Scientist: The target is a YCII-related domain-containing protein from Actinomycetes: MSHFAVELVYGPDRARLEEVRPAHREYAKRLAEEGVLLAGGPWADDSGAMLVYSATDVDELRGVLDADPYTPAGVIEKVTIREWTPRTGQWL

The starting binder is a nanobody: EVQLVESGGGLVQAGGSLRLSCVASGITVSTAVMAWYRQPPGNERDWVATIYKSIPIYADSVKGRFTVSRDNAKNTLYLQMNSLEPEDTATYYCWDIRNDIWGQGTLVTVSS

Predicted complex (target, then binder):
Amino acid sequence: MSHFAVELVYGPDRARLEEVRPAHREYAKRLAEEGVLLAGGPWADDSGAMLVYSATDVDELRGVLDADPYTPAGVIEKVTIREWTPRTGQWL
Amino acid sequence: EVQLVESGGGLVQAGGSLRLSCVASGITVSTAVMAWYRQPPGNERDWVATIYKSIPIYADSVKGRFTVSRDNAKNTLYLQMNSLEPEDTATYYCWDIRNDIWGQGTLVTVSS
């Protein structure tokens, strides 16, 4: 299993984003329960989000991200993925 | 060649049920990231549901009434629609998100 840091940049349709947000949060909760999403949340200005995932590889992670309700709703402008090695932290 | 073909639409009374099918060729439904969308007359396409592996997620407007499932042997995605309302009237599309492939759509009309 590898760990990935993901940044989301939200698109301009704020009404659509808020409409889909409950479904996104339900999906995130289920991923957390399965050990796939380790941490996640929006930036303070709500311009996007930072999330940490556990997956076997980047191809599996892309499938997880594509299934996020935000993706088919068209509310994500940009996704950045970086493989990450968690070393130190109270949440580790 | 990748194709998605929806079927099962029609006219149904409020409170009724329909099952839509999306038959895929050129991809494997069991490993795909797929979604159902609908376009009400004169409106934009709205997300209905997404499925990846064994995790279906639904829009609030259909949660509890609609169920997504797959038949891997038939390479088919289903949308079971129960307790239909006039507001569910739309053309329904399946979408292969990763390949950006859409079906032609199937019309569902819910009468009062």
């Amino acid at each position: 299993m590898s760990h990935f840091a993901v940044e989301l940049v939200y698109g301009p349709d704020r009404a659509r984003l808020e409409e889909v947000r409950p479904a996104h949060r339900e999906y995130a909760k289920r991923l957390a329960e399965e050990g796939v999403l380790l941490a996640g949340g929006p930036w303070a200005d709500d311009s996007g989000a930072m999330l940490v995932y556990s997956a076997t590889d980047v191809d599996e992670l892309r499938g997880v991200l594509d299934a996020d309700p935000y993706t088919p709703a068209g509310v994500i402008e940009k996704v950045t993925i970086r493989e990450w090695t968690p070393r130190t932290g109270q949440w580790l | 060649e990748v194709q998605l073909v929806e079927s099962g639409g029609g006219l149904v009374q409020a409170g009724g049920s329909l099952r839509l099918s999306c038959v895929a060729s050129g991809i494997t439904v069991s490993t795909a990231v797929m979604a159902w969308y609908r376009q009400p007359p004169g409106n934009e396409r709205d997300w209905v549901a997404t499925i990846y592996k064994s995790i279906p997620i639904y829009a609030d407007s259909v949660k509890g009434r609609f169920t997504v499932s797959r038949d891997n042997a038939k390479n088919t995605l289903y949308l079971q629609m129960n307790s239909l309302e006039p507001e569910d009237t739309a053309t329904y599309y399946c979408w292969d998100i990763r390949n950006d492939i859409w079906g032609q759509g199937t019309l569902v009309t819910v009468s009062s």

How does it sit?

Colleague: It lies across a mostly helical surface. Numbering sequentially along each chain, its V33, Y52 and I57 cover a patch including target Y27, G63, V64, A67 and P69, while framework Y37 and W47 meet target P72. Binder K53, K63 and R98 form salt bridges with target E60, E26 and D66, respectively. All structures and effects here come from prediction, not measurement.

Scientist: What does T28S+I55W do to the binder?

Colleague: T28 in CDR1 has no stable contact; I55 in CDR2 rests against target Y27, R30 and E34. The design ranks far better and becomes the parent for further replacements. W55 adds target L31 while S28 stays unengaged, so the larger ring probably drives the gain, though neither replacement is tested alone.

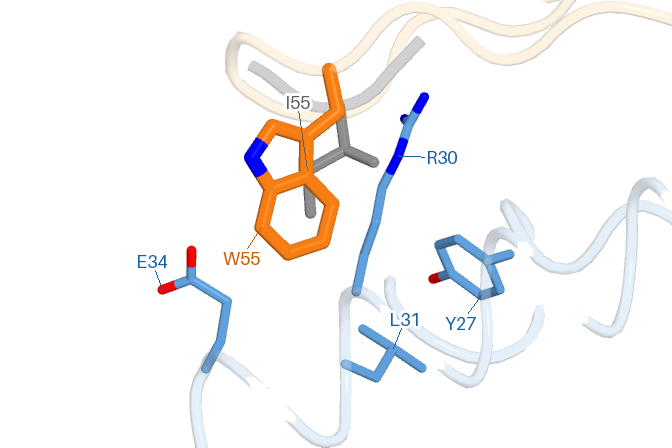
I55W beside target Y27, R30, L31 and E34, with the old side chain gray, the new orange and target residues blue. These views use one predicted model apiece and draw its polar contacts as dashes; the discussion ignores those that don't recur across predictions.

Scientist: And Y52F?

Colleague: Y52 in CDR2 lies over target G63, V64 and A67. With phenylalanine, the design is a far poorer predicted binder and has no reliable placement. Only a hydroxyl is removed, suggesting it matters, although the contacts show no hydrogen bond for it.

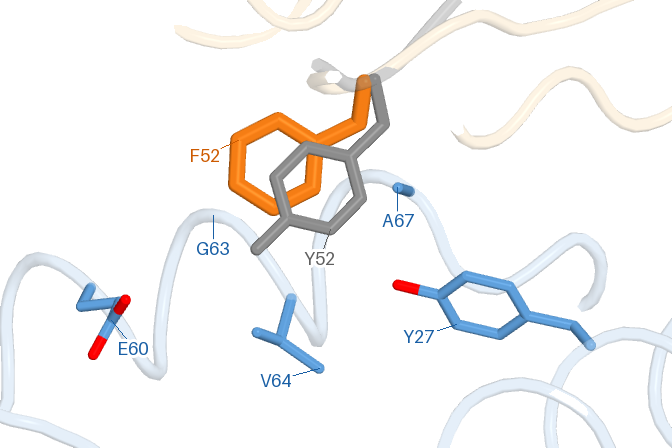
Y52F with target Y27, E60, G63, V64 and A67.

Scientist: What about Y52I+R98K?

Colleague: Besides that tyrosine, this changes R98 in CDR3, which pairs with target D66, touches R62 and hydrogen-bonds to the D59 backbone. It ranks far worse, with no convincing pose. Isoleucine lacks the ring and lysine has fewer hydrogen-bonding options, so either could contribute.

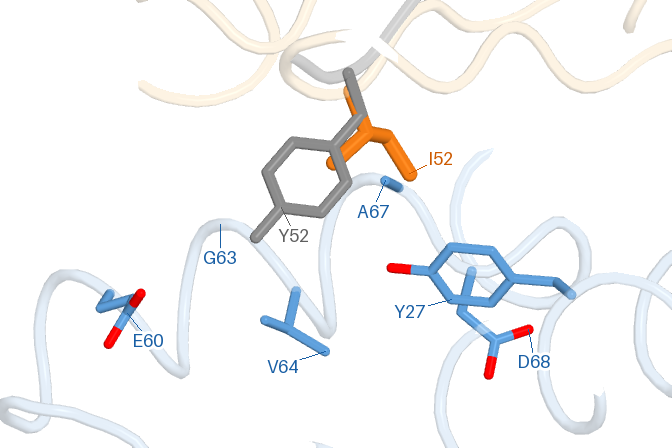
Y52I overlaid on the parent's pose, near target G63, V64 and A67.

Scientist: How does Y52E+I97E fare?

Colleague: I97 in CDR3 leans on target D66, beside the patch under binder Y52. The pair ranks much worse, and its placement is uncertain. Two new negative charges near target E60 and D66 may be repelled, on top of any lost packing.

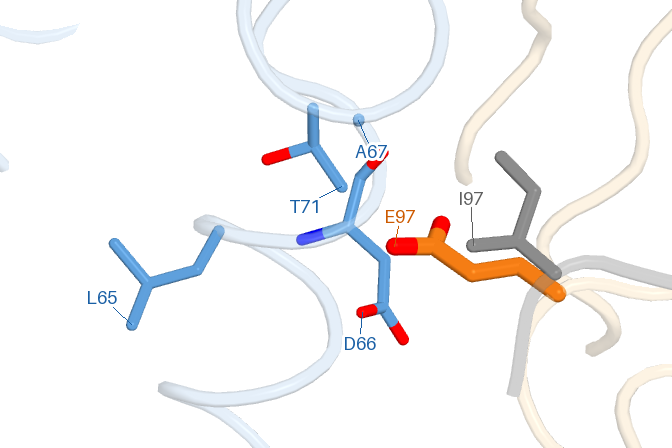
I97E overlaid on the parent's pose, near target L65, D66, A67 and T71.

Scientist: What happens with K53P?

Colleague: K53 provides CDR2's salt bridge to target E60. Proline gives a far poorer predicted binder with no dependable pose. It removes the charge and restricts the backbone, and either might unsettle the loop.

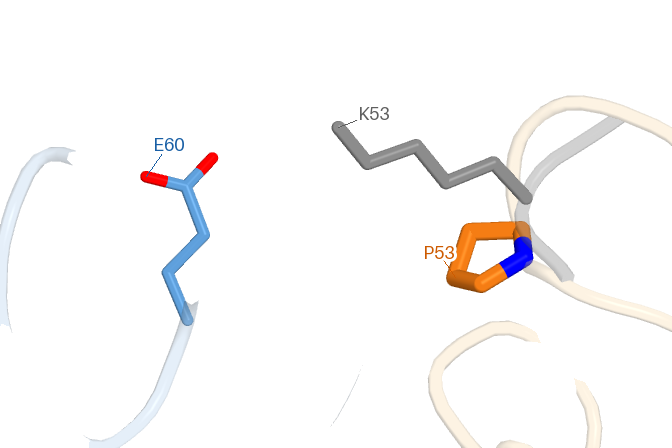
K53P overlaid on the parent's pose, beside target E60.

Scientist: And I97V+R98G?

Colleague: Both CDR3 residues contact target D66, and the arginine also reaches D59 and R62. This design ranks far worse. V97 still meets target D66, but G98 only grazes it. The missing salt bridge is a plausible cause, though valine's share cannot be separated.

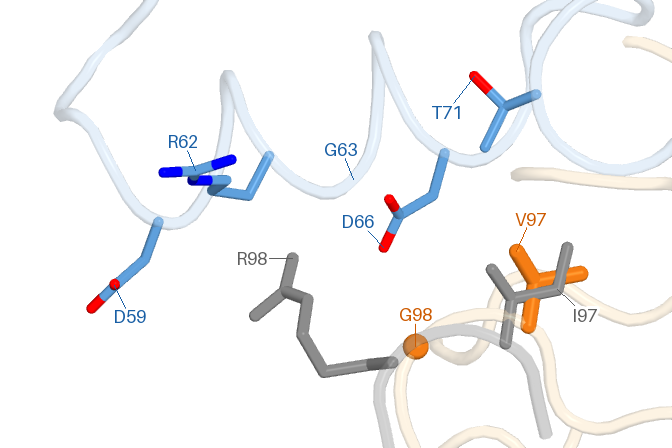
I97V+R98G with target D59, R62 and D66.

Scientist: What does P56T do?

Colleague: P56 in CDR2 hydrogen-bonds through its backbone to target R30. The threonine design is a better predicted binder and becomes the parent. T56 itself hardly reaches R30, but binder W55 gains a hydrogen bond to target E34 and contact with V64. Removing proline's constraint may let the neighbouring ring settle in.

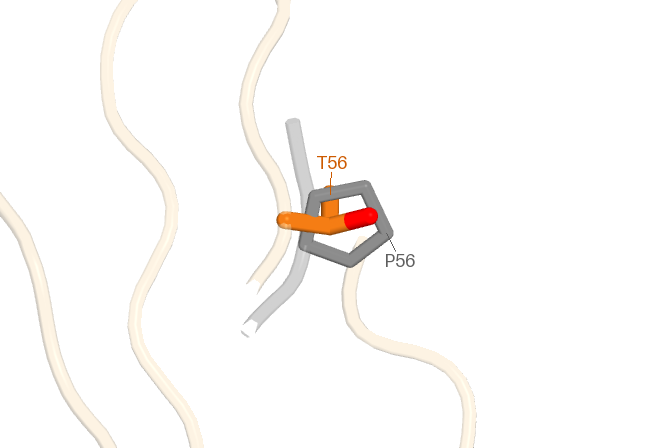
P56T, with no target residue close enough to draw.

Scientist: How about S54K+I57Y?

Colleague: In CDR2, the S54 backbone bonds to target R30, and I57 sits against target Y27 and P69. The result ranks far worse and cannot be placed with confidence. Lysine could repel that arginine, or tyrosine could be too bulky.

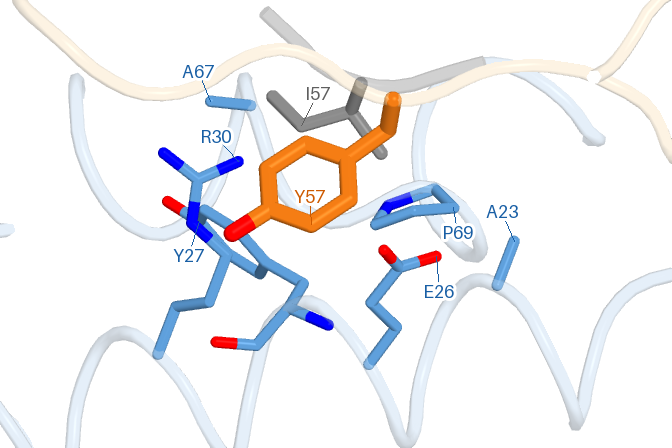
I57Y among target A23, Y27, R30 and P69.

Scientist: And V33S+Y52R?

Colleague: V33 in CDR1 covers target G63, D66 and A67, overlapping the patch under binder Y52. This is a much poorer predicted binder, without a trustworthy pose. Both replacements add polarity over small target residues that probably prefer nonpolar cover.

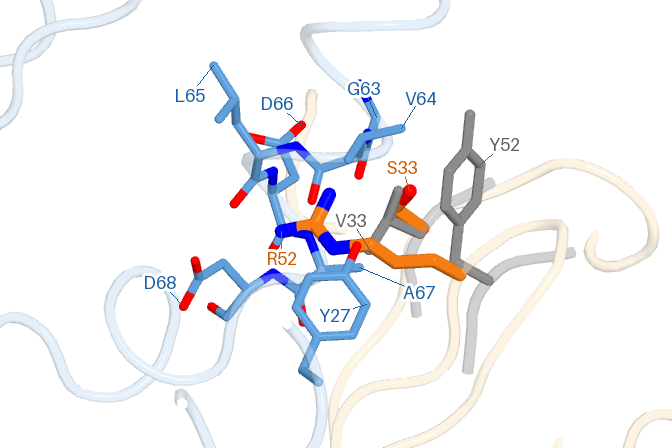
V33S+Y52R overlaid on the parent's pose, near target G63, V64, D66 and A67.

Scientist: What comes of S54M+T56V?

Colleague: S54 has its backbone bond to target R30, which T56 just brushes. The design ranks far worse. Its pose is uncertain, so contacts offer no explanation; losing two small polar side chains might alter the CDR2 turn.

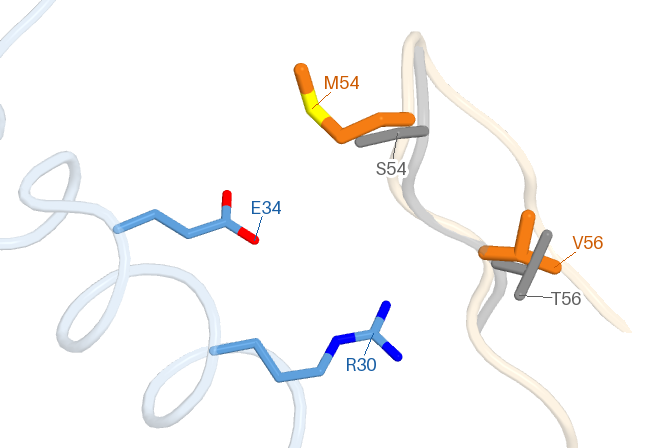
S54M+T56V beside target R30 and E34.

Scientist: What about S28T+W55Y?

Colleague: S28 has no regular partner, while W55 touches target Y27, R30, L31, E34, V36 and V64. The ranking is about unchanged, so the parent stays. Y55 gives up target V36 and V64 but keeps the E34 hydrogen bond. Binder S54 gains a hydrogen bond to target R30, and I57 reaches target A67, perhaps compensating for the smaller ring.

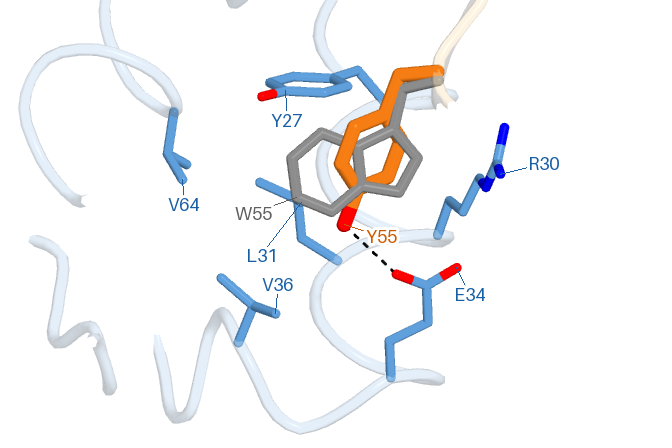
W55Y with target Y27, R30, L31, E34, V36 and V64.

Scientist: And V33N by itself?

Colleague: The valine sits on target G63, D66 and A67. Asparagine makes a far poorer predicted binder with no settled pose. Burying an amide without suitable hydrogen-bond partners is a likely cost.

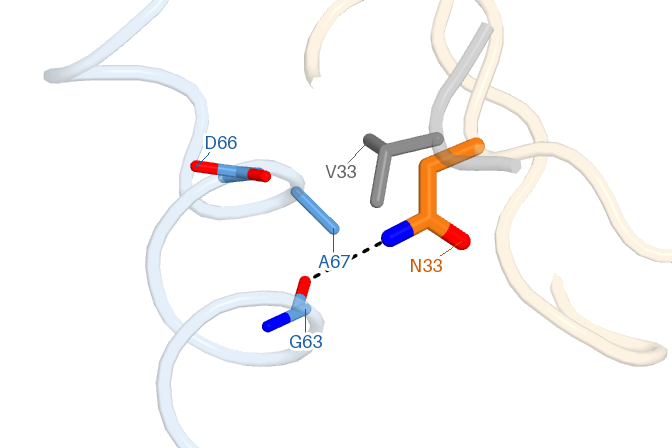
V33N facing target G63, D66 and A67.

Scientist: How does Y52V do?

Colleague: The tyrosine spans target G63, V64 and A67. Valine ranks far worse. It misses A67, the nanobody shifts, and binder E44 loses a salt bridge to target R16. The long aromatic side chain appears to help set the whole orientation.

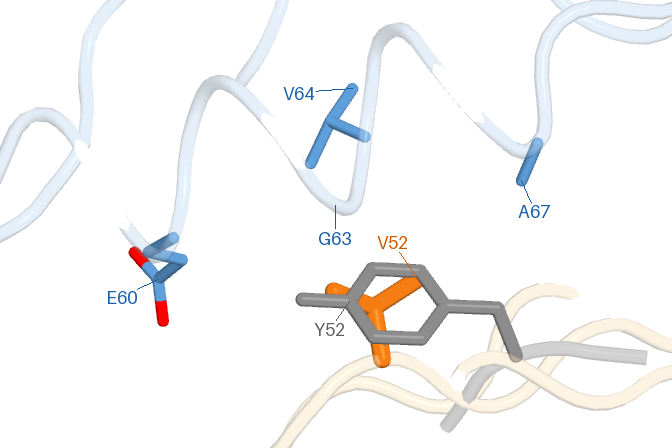
Y52V with target E60, G63, V64 and A67.

Scientist: What about I57S+I97Y?

Colleague: I57 contacts target Y27 and P69; I97 now touches target D66 and P72. Together the replacements rank much worse. S57 hydrogen-bonds to target R30 but leaves Y27, and Y97 trades target P72 for T71. The salt bridge to target R16 also goes. Lost nonpolar packing may contribute, but neither replacement is isolated.

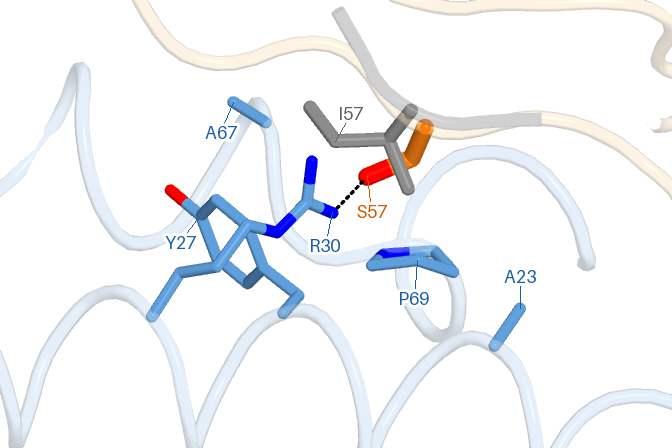
I57S near target Y27, R30 and P69.

Scientist: And T56V alone?

Colleague: T56 only skims target R30. The valine design is a far poorer predicted binder. V56 makes a backbone hydrogen bond to that arginine, while binder W47 loses target P72. Those changes hardly explain so large a drop; since the shapes are similar, threonine's hydroxyl may support the loop or favor its exposure to water.

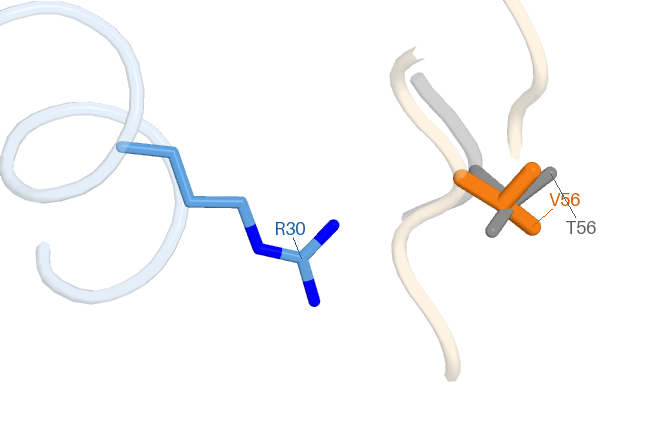
T56V beside target R30.

Scientist: What does I57L change?

Colleague: I57 fits against target Y27 and P69. Leucine ranks far worse. It keeps both partners, and binder W55 merely loses target V36, so the contacts leave this largely unexplained. Isoleucine's branching near the backbone may matter.

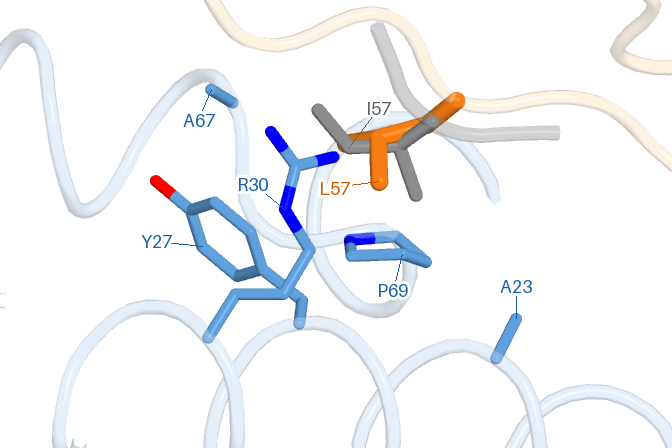
I57L among target A23, Y27, R30, A67 and P69.

Scientist: How about W55Y+W95F?

Colleague: W55 fills the patch around target Y27, L31 and E34, and W95 in CDR3 touches target P72. This design ranks better and is kept. Y55 retains those three partners and the E34 hydrogen bond, F95 has no lasting contact, and binder I57 gains target A67. Since W55Y makes little difference alongside S28T, W95F may be helping indirectly, though the contacts do not show how.

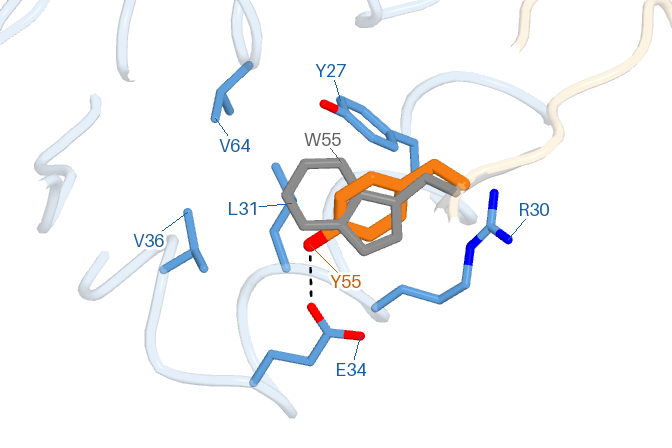
W55Y against target Y27, R30, L31 and E34.

Scientist: Which design is best overall?

Colleague: That one, carrying T28S+I55Y+P56T+W95F relative to the start. It is a far better predicted binder than the starting nanobody, with a confidently modelled interface. Its sequence is: EVQLVESGGGLVQAGGSLRLSCVASGISVSTAVMAWYRQPPGNERDWVATIYKSYTIYADSVKGRFTVSRDNAKNTLYLQMNSLEPEDTATYYCFDIRNDIWGQGTLVTVSS

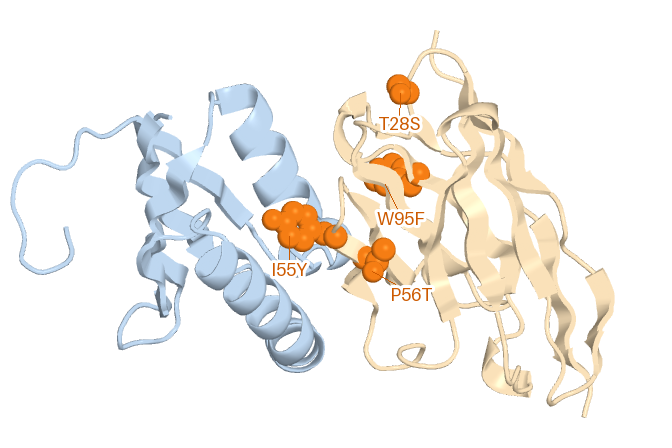
The final complex, with the target pale blue, the binder pale orange and side chains that differ from the start as orange spheres.

Scientist: So what does this target want from a binder?

Colleague: The predictions favor close packing over target G63, V64 and A67, supplied by binder V33 and Y52; even phenylalanine is no substitute for that tyrosine. They favor isoleucine at binder position 57, against target Y27 and P69, and an aromatic hydrogen-bond donor at 55, tyrosine or tryptophan, reaching target L31 and E34. At binder position 56, threonine is preferred to proline or valine, and phenylalanine is accommodated at 95.

Around that core, the best model keeps binder K53 and R98 positive opposite target E60 and D66. The framework contributes too: Y37 and W47 cover target P72, E44 and D46 pair with target R16, and K63 pairs with target E26. The predictions argue against a polar residue at binder position 33, nonaromatic residues at 52, reshaping 57, and designs that drop the charge at 53 or 98.